The target is a bacterial Rieske domain-containing protein, or possibly one domain of it. The site is a mostly helical surface bordered by loops, and the binder is a nanobody.

Target sequence: MPHAKPDELPSGGGGRWPAAGDNFRSVQWGDMEVGYTTTGPLDCTQLYQFGGLPGGVCPCPHYGYIFEGSIRATYPNTDWPDETATAGEVYFFPAGHILIYRERTKALELNPAFALQQCMDAMQRAGQKAERAQRERELQA

Starting nanobody: QLQLVESGGGLVQAGGSMRLSCAASRNTALYVMGWHRQAPGKQRELVAKIFLGFTDYADSVKGRFTISRDNTKNTVYLQMNSLKVEDTAVYYCAALNVFTIDDYWGQGTQVTVSS

Predicted structure:
Amino acid sequence: MPHAKPDELPSGGGGRWPAAGDNFRSVQWGDMEVGYTTTGPLDCTQLYQFGGLPGGVCPCPHYGYIFEGSIRATYPNTDWPDETATAGEVYFFPAGHILIYRERTKALELNPAFALQQCMDAMQRAGQKAERAQRERELQA
Amino acid sequence: QLQLVESGGGLVQAGGSMRLSCAASRNTALYVMGWHRQAPGKQRELVAKIFLGFTDYADSVKGRFTISRDNTKNTVYLQMNSLKVEDTAVYYCAALNVFTIDDYWGQGTQVTVSS
């Protein structure tokens, strides 16, 4: 039966998501990606748009527990209120959110593996776009 | 106006180690942060860069240098190990805003590796 301490989970999903590195240690158990995240400070509003998520929002529902810090979820295409989860709380953030980390935040986060892949693909696209921006600027210099 | 201030340069013996720091005047989580260097008589070259968790290195420094960042301190680091005389250069911190394509540069810090 698999079990692990959060900080022993594979870095960057065991190489599947090198962009995340130590900031998202995870393993897939069944249909769920079991993750340990270290994030922020970071406002994901522009990042989600830059990575090309449809509507600028994350399609992956997040289920988790916060060890340190806080996570604010906003739902810009709905009338739902903004929500903030803090250390010591479990949370559920439905699909359609933008996450804001106003401080360094450590959380256990369980994500449906299929839905998480869409978010990770967006992170890969963001990295590719940043690489192109760097090359474009260097050619102009 | 984003301002960058480098520190940590100086004289070091070949085979030694040194850590450079670059303090930014505001959060740079959505910037490509990088270290460039310029040796006497040579063109400035990229040494290392970081965006989110993506890192990239010049071939000449792979395995010896490590770029990292701490967004709570708005600081980017370059850990330089196994230093060679060829690493002697002025090292510049740079930040690229990925949305505006504006870049910002520090004034540079001298690193001198003696044999």

Every structure and binding outcome here is computed, so each is a plausible estimate rather than a measurement. Residues are numbered sequentially along each chain, without an antibody numbering scheme.

At the start, the nanobody's CDR2 and CDR3 loops lie along the target helix spanning M123 to R137 and also reach the target's Q46, L47 and F50. Each variant is made from the template, the best design so far, which is initially the starting nanobody.

Q: The binder's F54, in CDR2, rests against the target's A19, M123, Q124 and G127. What's the predicted binding outcome of F54V?

A: A large reduction. The variant cannot be placed reliably on the target. Valine probably gives up much of the ring's contact with nothing to compensate.

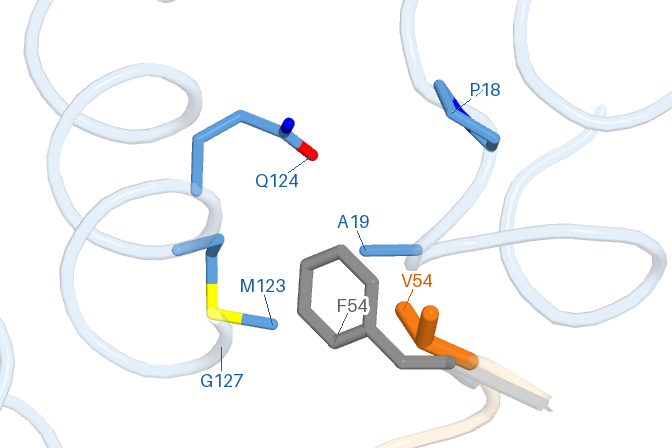
F54V near target P18, A19, M123, Q124 and G127, with the old side chain gray, the new one orange and target residues blue. Dashes in these pictures mark polar contacts in a single prediction; some don't hold up in repeat predictions, and the text doesn't count them.

Q: The binder's G53 in CDR2 grazes target A19, and its I101 in CDR3 lies against target A133 and R137. Should I expect G53L with I101D to boost binding?

A: No, expect a steep decline. L53 reaches target W17, A20 and M120, while D101 makes a backbone hydrogen bond to R137. The nanobody shifts, and its F51 loses target F50 and A130. Lost packing may outweigh the gains, but neither mutation can be blamed alone.

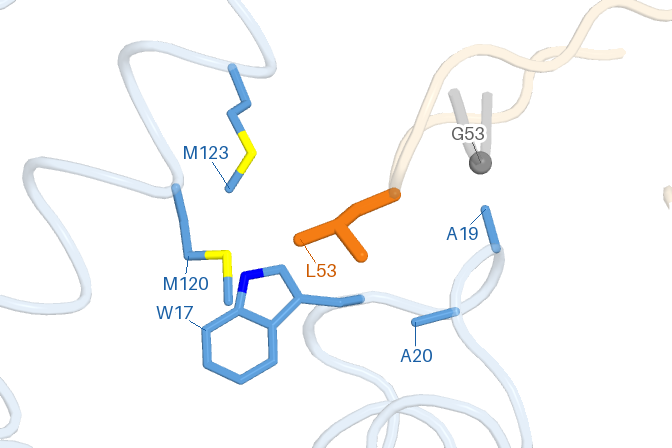
G53L beside target W17, A19, A20, M120 and M123.

Q: The binder's V32 in CDR1 touches target A130, and its K49 in CDR2 forms a salt bridge with target E131. Does the V32P, K49Q variant show enhanced predicted affinity over the template?

A: No, greatly diminished, and no dependable binding arrangement emerges. Glutamine lacks the charge for the salt bridge, and proline may distort the backbone. Either could be responsible.

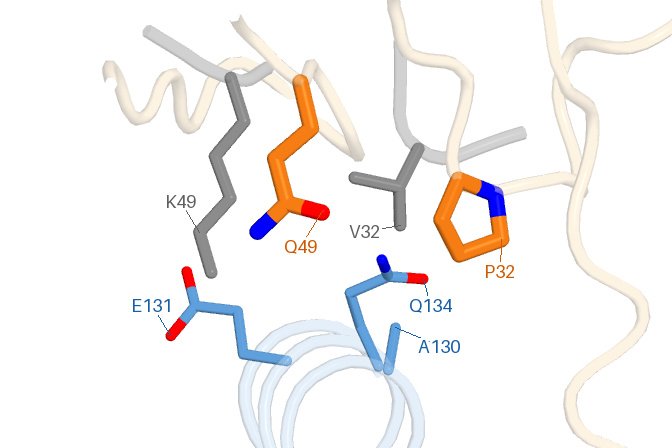
K49Q and V32P with target A130, E131 and Q134.

Q: The binder's V98, in CDR3, nestles against target F50 and A130. True or false: with V98M, the binder is no longer predicted to bind as well as the template.

A: True, it is predicted to bind far less well. Its placement becomes uncertain, perhaps because the longer methionine crowds a space that suits compact valine.

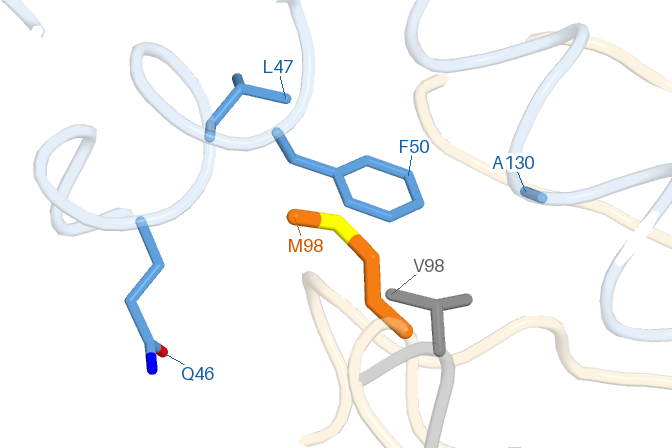
V98M among target Q46, L47, F50 and A130.

Q: The binder's L96, also in CDR3, contacts target A133, Q134 and R137. Could you help me check whether the L96G version is predicted to be a better binder than the template?

A: No, it's predicted to be a much poorer one, with no clear position on the target. Glycine removes the side chain that covers this part of the helix and may also loosen the loop.

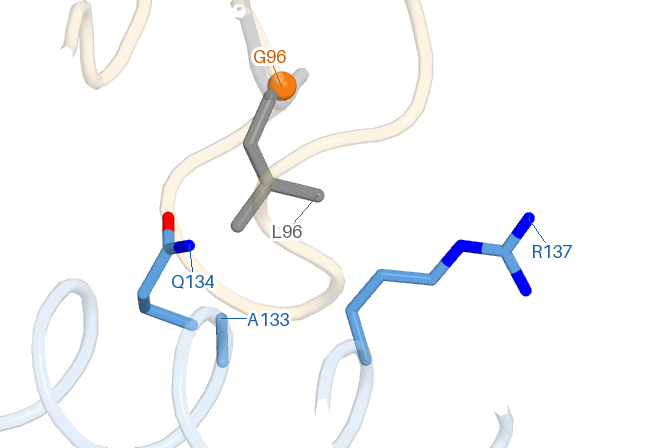
L96G opposite target A133, Q134 and R137.

Q: The binder's K49 pairs with target E131. What's the modelled binding outcome of K49R?

A: A large reduction, leaving the complex ill-defined. Arginine keeps the positive charge, so charge alone seems insufficient. Its broader tip may fit less well than lysine's.

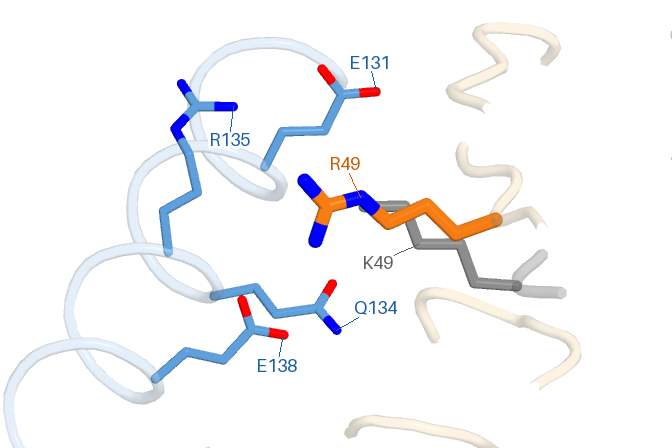
K49R near target E131, Q134, R135 and E138.

Q: The binder's A29, in CDR1, only brushes target P41 and L42. Should I expect A29M to boost binding?

A: No, expect a sharp decline. There is no trustworthy pose from which to read new contacts. A light touch need not mean spare room, and methionine may be too large here.

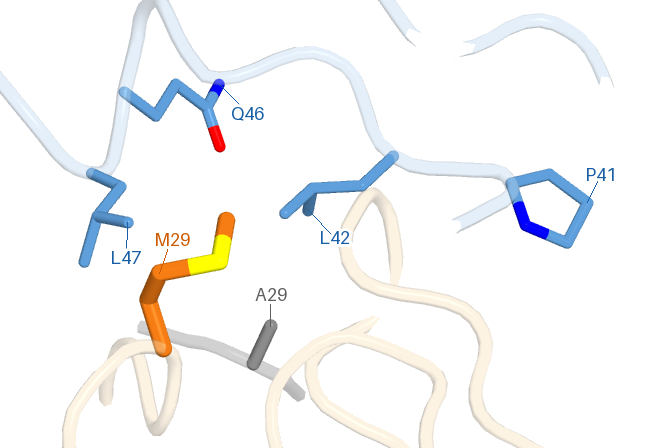
A29M beside target P41, L42, Q46 and L47.

Q: The binder's G53 skims target A19, while its F54 covers A19, M123, Q124 and G127. Does the G53Y, F54D variant show enhanced predicted affinity over the template?

A: Yes, enhanced, and it becomes the template with both mutations. Y53 settles against target W17, A20, F24, M120 and M123, while D54 keeps contact with Q124. The nanobody shifts: its V32 and K49 gain packing against target E131, its D56 no longer sits near that like charge, and its F51 leaves target F50 and A130.

Filling the hydrophobic patch plausibly makes up for losing the ring at 54. Yet leucine reaches much of the same patch in the unsuccessful G53L, I101D variant, so contact there is no guarantee, and the credit belongs to the pair.

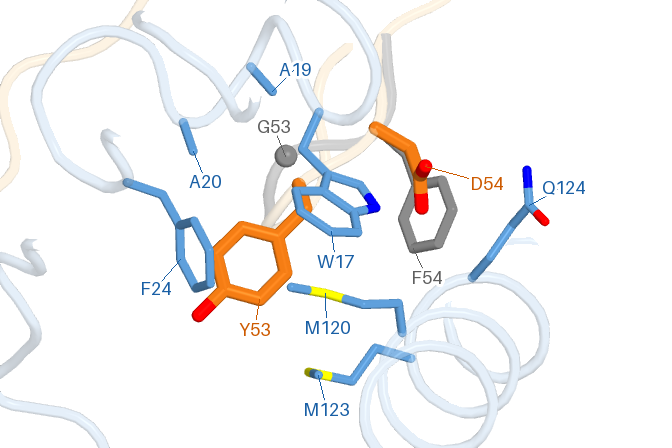
G53Y and F54D with target W17, A19, A20, F24, M120, M123 and Q124.

Q: The binder's T100, in CDR3, makes only glancing contact with target R137. True or false: with T100F, the binder is no longer expected to bind as well as the template.

A: True, it is expected to bind far less well, and its docking is uncertain. The contacts do not explain so large a loss.

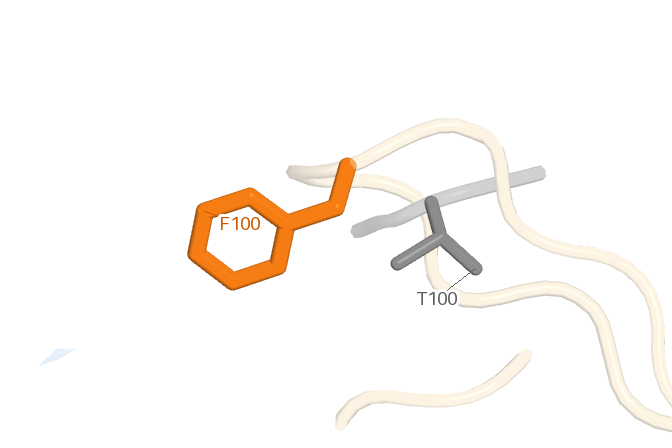
T100F, with no target residue close enough to be drawn.

Q: The binder's F51 in CDR2 now lies on target L47, A126 and G127, and its L96 on target A130, E131 and Q134. I'd be grateful for a check: is the F51H, L96V version predicted to bind better than the template?

A: No, it's a far poorer binder in the prediction, which finds no convincing fit. Histidine is more polar than phenylalanine and valine is shorter than leucine, so both could weaken packing, but their effects cannot be separated.

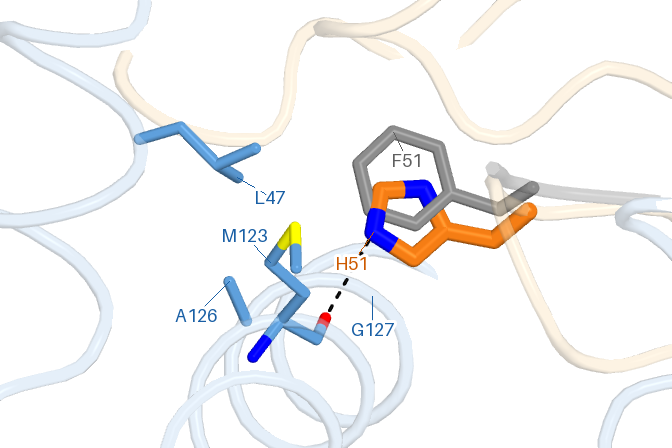
F51H near target L47, M123, A126 and G127.

Q: With the binder's F51 still on target L47, A126 and G127, and its T100 just reaching target R137, what's the predicted binding outcome of F51L plus T100V?

A: A large reduction, with no reliable placement. Leucine may be a poor substitute for the flat ring, though removing the threonine hydroxyl could also matter.

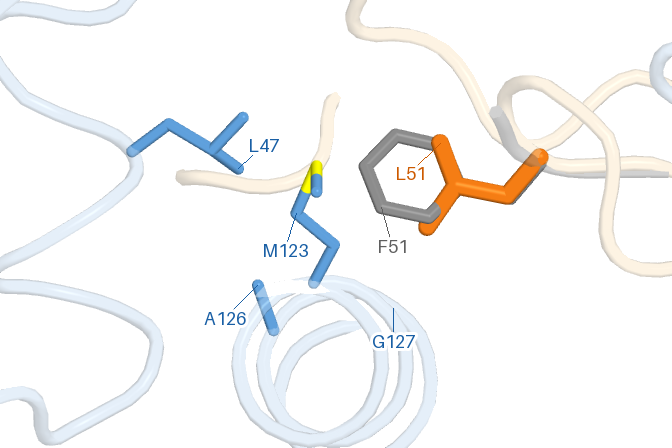
F51L against target L47, M123, A126 and G127.

Q: The binder's N27 in CDR1 lightly touches target P41, and its L52 in CDR2 leans on target L47 and M123. Should I expect N27Q with L52Q to boost binding?

A: No, expect a severe decline. The bound arrangement is unresolved. Putting a polar amide against two hydrophobic side chains is a plausible cause, although N27Q may contribute.

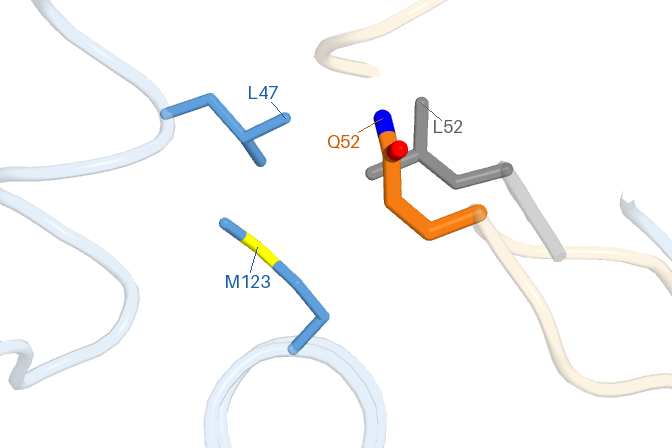
L52Q beside target L47 and M123.

Q: The binder's Y53 contacts target W17, A20, F24, M120 and M123. Does the Y53P variant show enhanced computed affinity over the template?

A: Yes, enhanced, and the template now carries P53 alongside D54. P53 touches target W17, M120, M123 and Q124, and its backbone hydrogen-bonds to that of A19. Elsewhere, the binder's N27 gains a hydrogen bond to the backbone of target P41, its L30 trades target L42 for Q46, and its F51 and L52 lose target A126 and L47 respectively. Proline may hold CDR2 in a shape that fits the target loop while preserving hydrophobic contact.

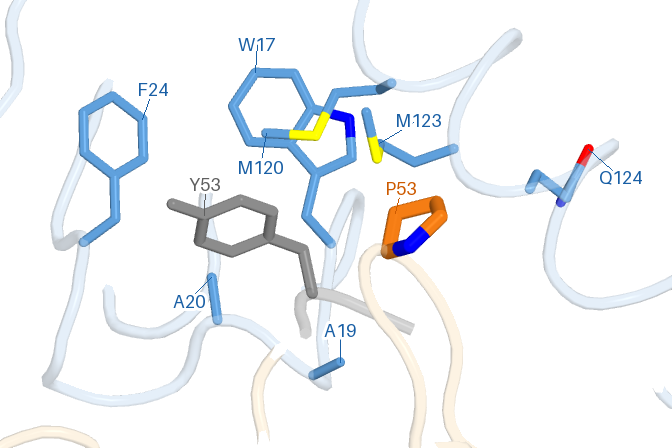
Y53P among target W17, A19, A20, F24, M120, M123 and Q124.

Q: The binder's L30, in CDR1, sits against target Q46 and L47. True or false: with L30R, the binder is no longer predicted to bind as well as the template.

A: True, predicted binding is much weaker, with no settled orientation. A long, charged arginine probably suits the surface around target L47 poorly.

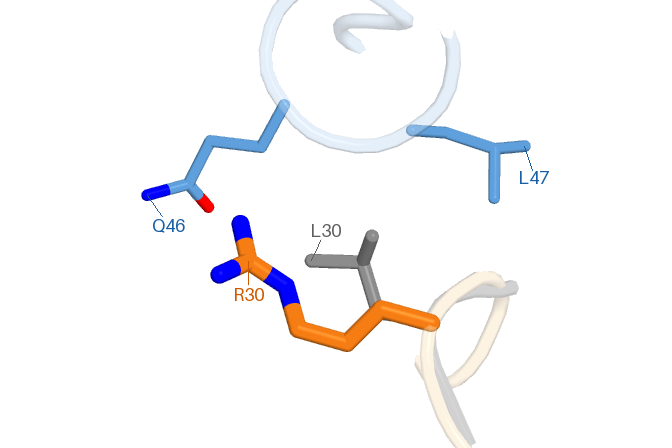
L30R next to target Q46 and L47.

Q: The binder's F51 now rests on target M123 and G127. Could you check for me whether the F51I version is predicted to be a better binder than the template?

A: No, it's predicted to be much poorer, and its position on the target is doubtful. This single mutation suggests that hydrophobicity is not enough. A flat ring may lie over the helix at G127 better than a branched side chain.

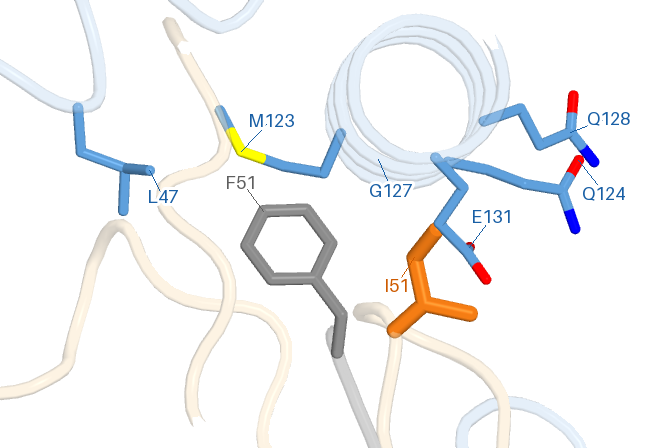
F51I with target L47, M123, Q124, G127, Q128 and E131.

The best design overall is the Y53P variant, which differs from the start by G53P and F54D. It is predicted to bind better than the starting nanobody, and its interface is modelled with confidence.

Final sequence: QLQLVESGGGLVQAGGSMRLSCAASRNTALYVMGWHRQAPGKQRELVAKIFLPDTDYADSVKGRFTISRDNTKNTVYLQMNSLKVEDTAVYYCAALNVFTIDDYWGQGTQVTVSS

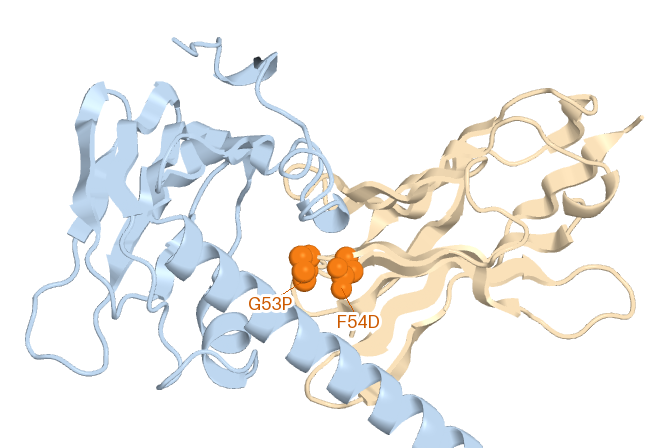
The final complex, with the target pale blue, the binder pale orange and the side chains that differ from the start as orange spheres.

The predictions favor a binder whose CDR2 fits the hydrophobic patch formed by target W17, A19, A20, M120 and M123. Proline does best among the residues tried at binder position 53, flanked by a hydrophobic L52 and by D54, which hydrogen-bonds to target Q124 but is never tested alone.

Along the target helix, they favor phenylalanine at binder position 51 over G127, lysine at 49 paired with E131, leucine at 96 and compact valine at 98 near A130. Leucine at binder position 30 suits target Q46 and L47. The binder's F99 against target F50 and its D103 salt bridge with target R137 also belong to the interface, though no variant tests them.

The predictions argue against stripping the side chain from binder position 96, replacing the ring at 51, putting valine at 54 on its own, or placing arginine at 30 or 49. They also disfavor added bulk at 29, 98 and 100, even where the existing residue hardly meets the target.